Designing a nanobody against a Ligilactobacillus agilis helix-turn-helix protein

Our target was an HTH cro/C1-type domain-containing protein from Ligilactobacillus agilis. The site spanned helices and adjoining loops, and was rich in arginine and lysine.

Target sequence: MFDSKNRVRELRLNYKMTQDDLANILNVKRNQVSRIETGQRALTLENMWVLADYFHVSIDYLVGRDDYI

Starting nanobody: QVQLQESGGGLVQAGGSLRLSCTTSGLTSSIYKMSWFRQAPGEEREFVGAIDVRDGDTDYADSVKGRFTISRDNAKNTFYLQMNSLKTEDTAVYYCAAEVLLGPGSSLVEEYWGQGTQVTVSS

Predicted starting complex, target first:
């Protein structure tokens, strides 16, 4: 079963960023970042690539499949 | 800084209602987003709902959508979680968490948490 869990909110707050900051990085609206963070909208592959690179973590860590960065 | 205190928890029968309050103090005009989370014993903390302070946009977890409503009263520096049609699986400690902007024009954010309030739903 697909699990939409991810660490986007945790990583954003660890970097002390607003949802607007991530929206600009992903070129989406802020409310879409909010819905990604709460699991109501899935990350696209492009989102995963950009955010894993930005936060210096693996995609597995980003999407909650692994506990190791 | 910002301080948060939850209240309004208690024991309620299934199908009943409760309203939780998150009273804020300190630099409350800098609160950007208020979220509610819950945690049952032995489980991970679960998102319940959130409100964006600037535009009033709300989001809710699917498990509570249509039953729970977030609102605020600016005059009282208080955010509310109205919980209707409560189920036994809603039993948890409920927390409010605020995201606060660190200064005028700043994009830097800090997160503050309340201590939690227990909600117990009996069958």
């Amino acid at each position: 079963m697909f699990d939409s869990k991810n660490r986007v909110r945790e990583l954003r707050l660890n970097y002390k960023m607003t949802q607007d900051d991530l929206a600009n990085i992903l070129n989406v609206k802020r409310n879409q970042v909010s819905r990604i963070e709460t699991g109501q909208r899935a990350l696209t592959l492009e989102n995963m690539w950009v955010l894993a690179d930005y936060f210096h973590v693996s995609i597995d860590y980003l999407v909650g499949r692994d506990d190791y960065i | 800084q910002v301080q948060l205190q939850e209240s309004g928890g208690g024991l309620v029968q299934a199908g009943g209602s409760l309203r939780l309050s998150c009273t804020t103090s300190g630099l409350t005009s800098s609160i950007y987003k208020m979220s509610w989370f819950r945690q049952a014993p032995g489980e991970e903390r679960e998102f319940v709902g959130a409100i964006d302070v600037r535009d009033g946009d709300t989001d809710y977890a699917d498990s509570v959508k249509g039953r729970f409503t977030i609102s605020r009263d600016n005059a009282k520096n208080t955010f509310y979680l109205q919980m209707n049609s409560l189920k036994t699986e809603d039993t948890a400690v409920y927390y409010c968490a605020a995201e606060v902007l660190l200064g005028p024009g700043s994009s830097l954010v800090e997160e503050y948490w309340g201590q939690g309030t227990q909600v117990t739903v009996s069958s």

Numbering ran sequentially along each chain, with no antibody scheme. All structures and binding effects came from computer prediction, and none from experiment.

At the start, the binder's CDR1 lay against target T18, Q19 and S34, its CDR2 faced R30 and R35, and its CDR3 reached from R9 to T18. Each variant was built on, and compared with, the best sequence so far, the working design.

1. Introducing A97S was predicted to leave binding intact. This CDR3 alanine had no steady contact, and serine only grazed target R9. Binder D57 lost its salt bridge to target R35, and binder D59 its hydrogen bond to S34, at no evident cost. The starting sequence stayed.

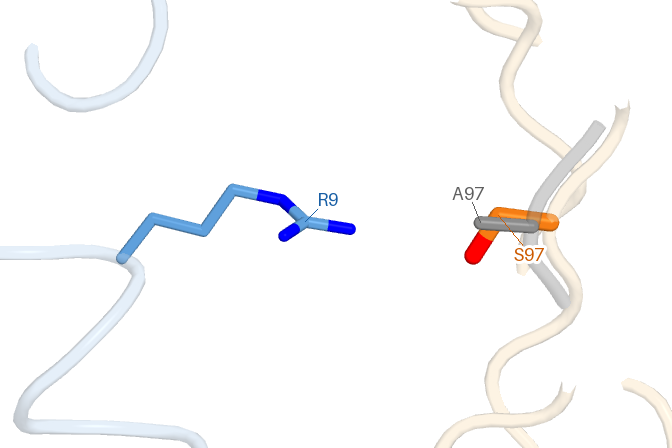
A97S beside target R9, with the old side chain in gray, the new one in orange and target residues in blue. These views use one predicted model apiece and draw its polar contacts as dashes; the text counts only contacts that most of the models share.

2. Variant K33R+S35E+L108V behaved in the model as a greatly improved binder and became the working design. In CDR1, R33 kept lysine's contacts and added a hydrogen bond to target Q19, despite lying near the positive R12 and R30. E35 turned a glancing contact with target R9 into a salt bridge, while binder E99 lost its own. In CDR3, V108 and its neighbor V109 now packed against target K16. Any of these gains could have mattered.

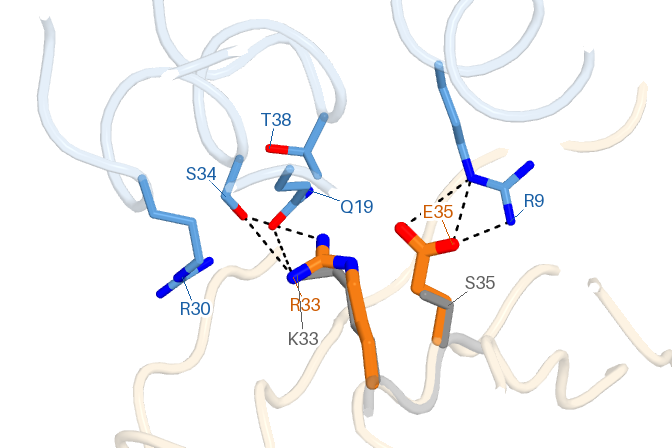
K33R and S35E with target R9, Q19, R30, S34 and T38.

3. The sequence containing P104S bound with about unchanged predicted tightness and was not kept. Neither residue at this CDR3 position made steady contact. Binder D57 again lost its bridge to target R35, suggesting that this particular pairing was dispensable.

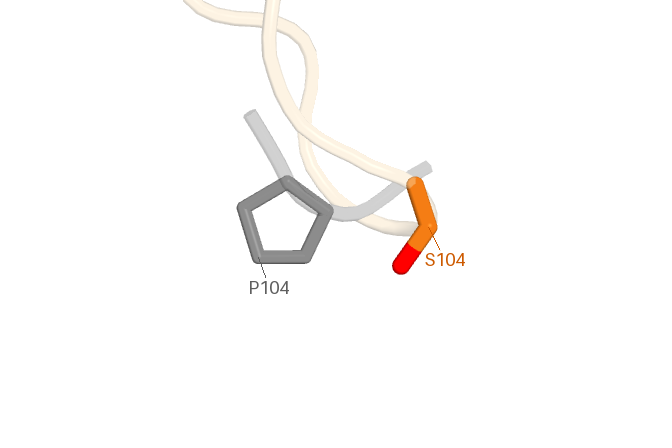
P104S, with no target residue close enough to draw.

4. Predicted affinity following R33D+D57S+G103E+V108G decreased sharply, and the complex could not be modelled reliably. The variant removed R33's hydrogen-bonding side chain, D57's charge beside target R30 and R35, and the valine resting on K16. Position 103 had made no steady contact, so the other three were likelier causes. We kept the working design.

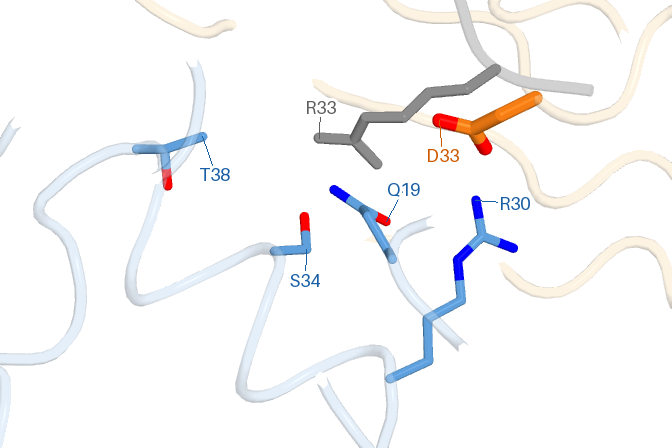
R33D with target Q19, R30, S34 and T38.

5. The D57F+E99Y+V109I mutations severely compromised predicted affinity and were dropped. Aromatic rings replaced two acids that had paired with target arginines, and isoleucine enlarged a side chain packed against K16, M17 and T18. Lost charge pairing or crowding could have been responsible, but there was no dependable structure to consult.

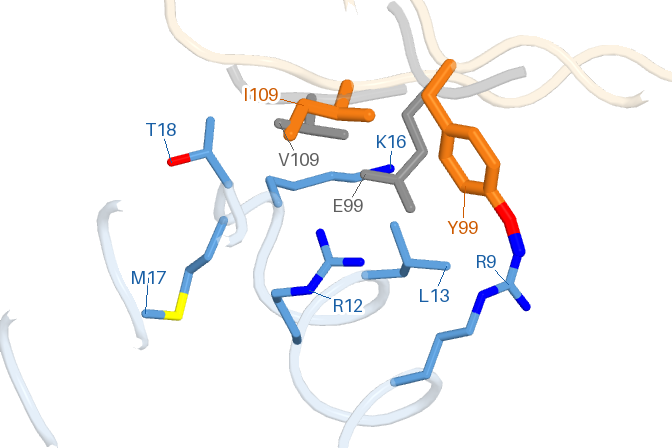
V109I and E99Y with target R9, R12, L13, K16, M17 and T18.

6. Introducing V109D was predicted to lower binding greatly. Valine had packed against target K16, M17 and T18, with its backbone hydrogen-bonded to that of K16. Aspartate formed a salt bridge to K16 but lost all of those contacts. Even on this positive surface, a new charge pair apparently could not replace a close nonpolar fit. Valine stayed.

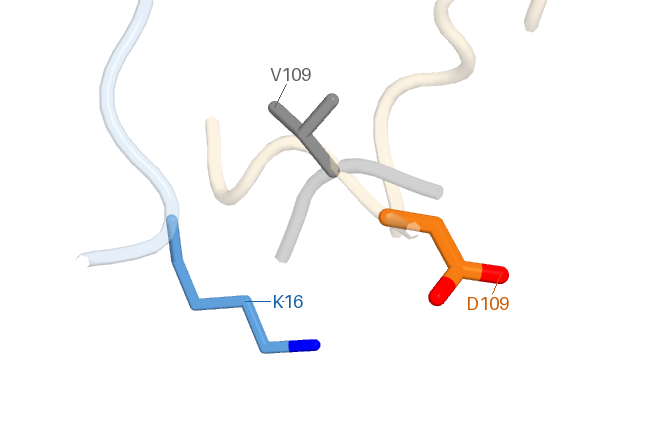
V109D with target K16, the old binder laid onto the new pose.

7. Variant S29D+R33W+D57S+E110Y behaved in the model as a badly compromised binder and was discarded. W33 packed against target Q19, R30 and S34 without arginine's hydrogen bonds. S57 offered R30 only a hydrogen bond, Y110 gave up the salt bridge to K16, and D29 made no steady contact. Binder D55 also lost its bridge to R30, and binder K65 came near the like-charged target R35. The added packing probably could not offset so many polar losses.

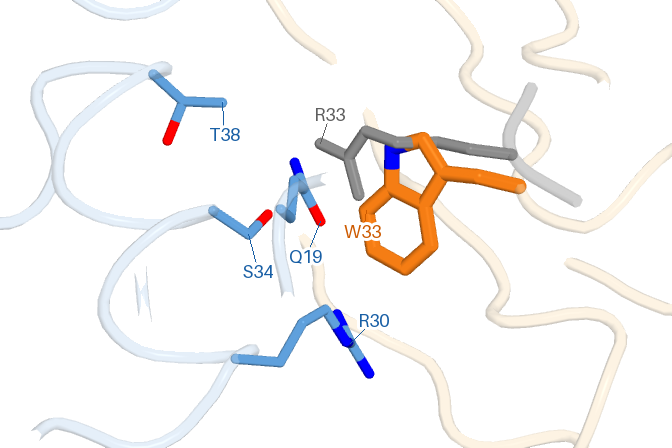
R33W with target Q19, R30, S34 and T38.

8. The sequence containing G103E bound about as tightly as before in the prediction and was not adopted. Like glycine, the CDR3 glutamate found no steady partner, so its charge presumably had little to offer. Binder V109 stopped packing against target K16 without a clear penalty.

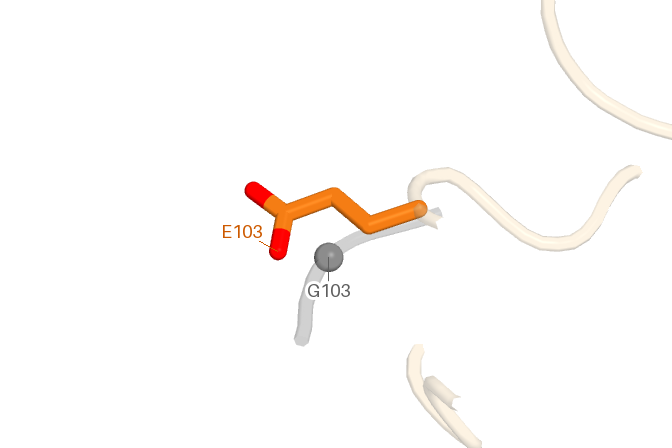
G103E, with no target residue close enough to draw.

9. Predicted affinity following E35S+R54S+D57S+S107G fell steeply, leaving no trustworthy pose. Binder E35 had paired with target R9, R54 with D20, and D57 with R30 and R35, whereas S107 had only brushed K16. Removing those charges together was the probable cause, and the working design stood.

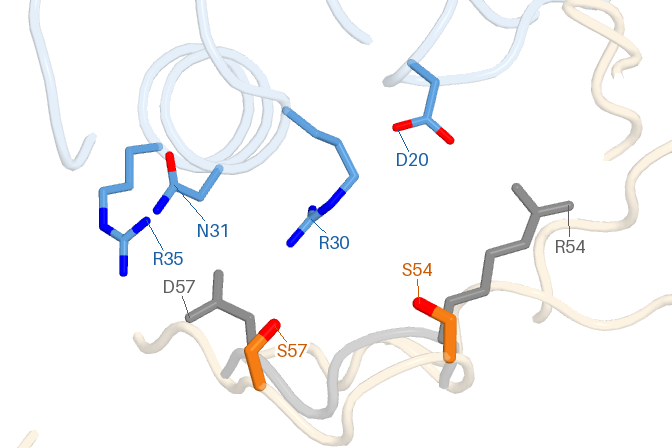
D57S and R54S with target D20, R30, N31 and R35, the variant laid onto the earlier design's pose.

10. The R33Y+R54H+A97Y+E99W mutations heavily compromised predicted affinity and were set aside. Rings replaced the side chains that had bonded to target Q19, S34, D20 and R12, along with a small alanine beside R9. The binder's placement became uncertain, so lost bonds could not be distinguished from excess bulk.

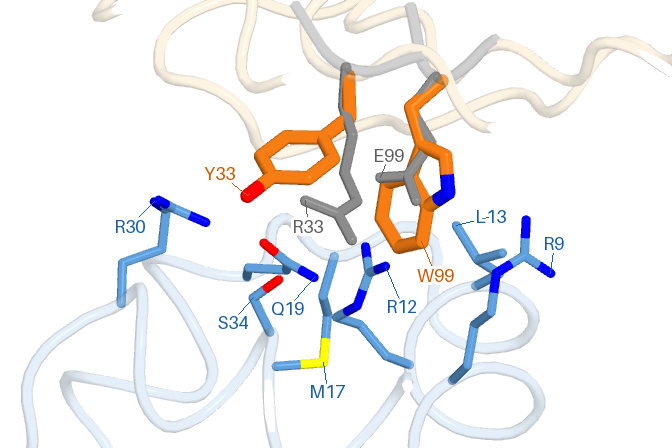
R33Y and E99W with target R9, R12, L13, M17, Q19, R30 and S34, the variant laid onto the earlier design's pose.

11. Introducing Y32S was predicted to raise binding, and this became the working design. The CDR1 tyrosine had packed against target T18, whereas serine made no steady contact. Elsewhere, binder D59 gained packing against target T38. Perhaps removing the ring let the binder settle better, though the contacts did not fully explain the gain.

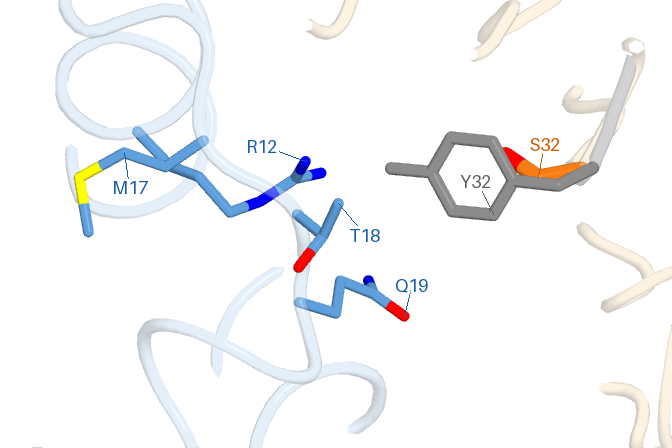
Y32S with target R12, M17, T18 and Q19.

12. Variant D55Y+D59W+E110Q behaved computationally as a much poorer binder, with no reliable pose, and was not kept. The three acids had formed salt bridges to target R30, R35 and K16, respectively, and D59 had also contacted S34 and T38. Neutral replacements, two of them bulky, probably suited these positive partners poorly.

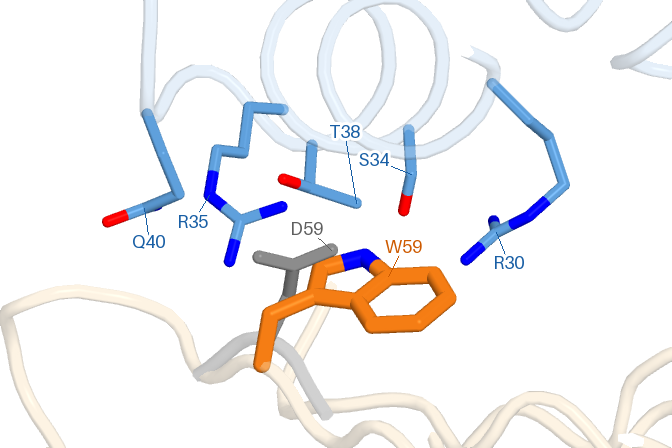
D59W with target R30, S34, R35, T38 and Q40, the variant laid onto the earlier design's pose.

13. The sequence containing R33Y was predicted to bind far more loosely. This single change was enough to leave the binding pose unresolved. Arginine's flexible chain and multiple hydrogen-bond donors had engaged target Q19 and S34 together, which a rigid tyrosine presumably could not do. Arginine stayed, despite the positive charge of nearby target R30.

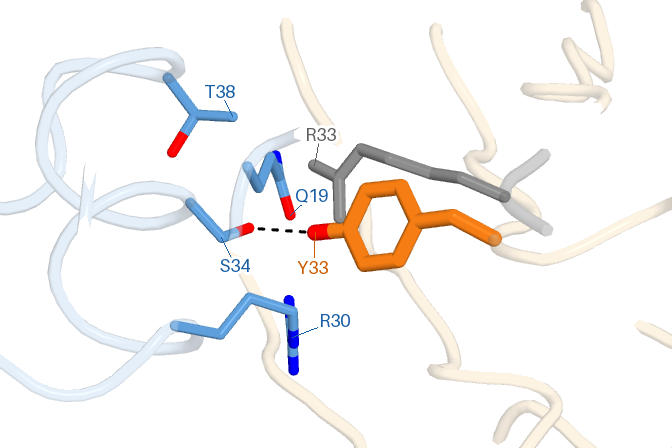
R33Y with target Q19, R30, S34 and T38.

14. Predicted affinity following E35S+V53L+D57S+V108L dropped markedly, and no convincing complex emerged. V53 had lacked steady contacts, and leucine at 108 replaced the valine against target K16. As in variant 9, the acids facing target R9, R30 and R35 were removed together, a plausible shared cause. The working design remained.

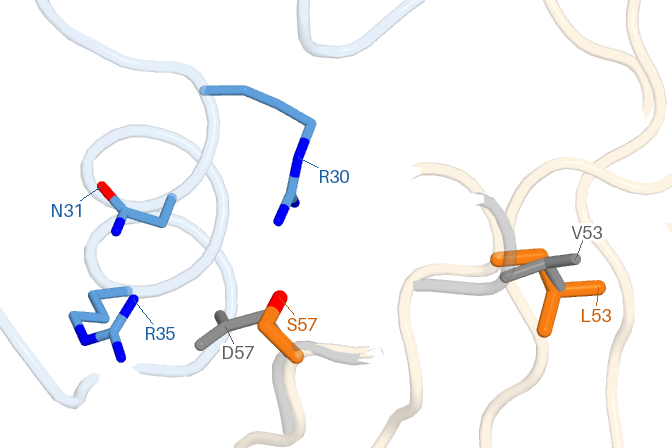
D57S and V53L with target R30, N31 and R35, the variant laid onto the earlier design's pose.

15. The E99Q+G103E+P104S+S107I mutations boosted predicted affinity and were all carried forward. E99 had bridged to target R12 but sat near the negative target E37. Glutamine hydrogen-bonded to R12 and still packed against L13, without that repulsion. Binder R33 also lost its proximity to R12, although binder E35 now approached target E37. I107 only grazed K16 and T18, while E103 and S104, each neutral alone earlier, made no steady contact. E99Q was thus a plausible contributor, but was not isolated.

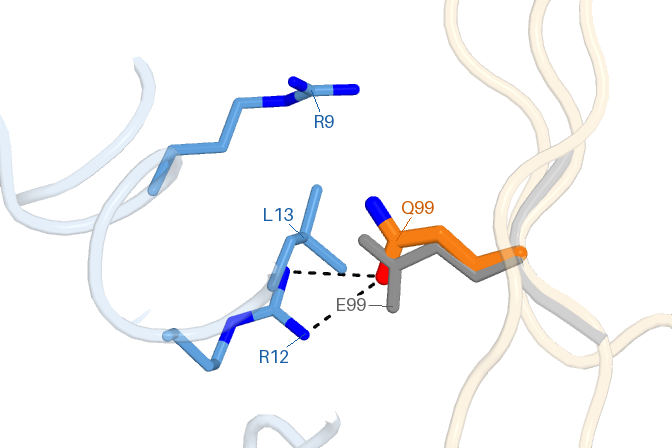
E99Q with target R9, R12 and L13.

16. Introducing R33T+D52S+Q99V was predicted to lower binding drastically, with no credible pose, and the working design stayed. The shorter replacements probably could not preserve R33's hydrogen bonds to target Q19 and S34 or D52's salt bridge to R30, and valine had no polar group to offer R12.

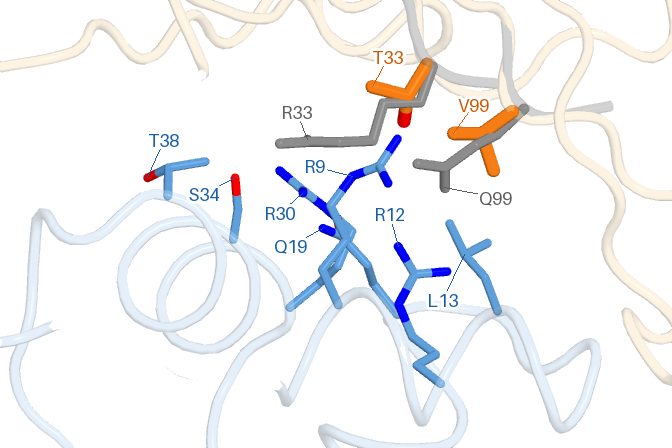
R33T and Q99V with target R9, R12, L13, Q19, R30, S34 and T38, the variant laid onto the earlier design's pose.

The best design was variant 15, carrying Y32S+K33R+S35E+E99Q+G103E+P104S+S107I+L108V. It was predicted to bind far better than the start, through a confidently modelled interface.

Final nanobody: QVQLQESGGGLVQAGGSLRLSCTTSGLTSSISRMEWFRQAPGEEREFVGAIDVRDGDTDYADSVKGRFTISRDNAKNTFYLQMNSLKTEDTAVYYCAAQVLLESGSIVVEEYWGQGTQVTVSS

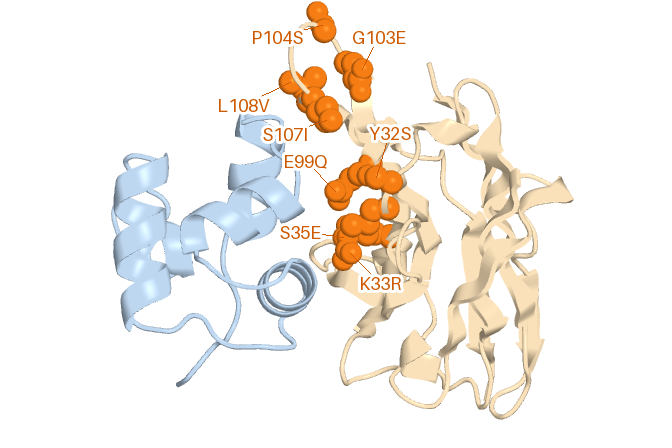
The final complex, with the target in pale blue, the binder in pale orange and side chains that differ from the start as orange spheres.

So what did this target want? The predictions favored acids facing its positive residues: binder D52, D55, D57 and D59 around target R30 and R35, binder E35 and E111 at R9, and binder E110 at K16. Binder R54 supplied the opposite charge to target D20. These assignments rested on contacts and combined mutations, since none was tested alone.

Single mutations gave firmer support to arginine at binder position 33, hydrogen-bonding to target Q19 and S34, to nonpolar valine at 109 against the K16–T18 loop, and to a small serine at 32. The best design also had neutral, polar glutamine at 99 and valine at 108, with framework F37 and F47 packed against target R9 and T38. Positions 103 and 104 tolerated change. The predictions argued against an aromatic ring at 33, an acid at 109, and stripping away several salt bridges at once.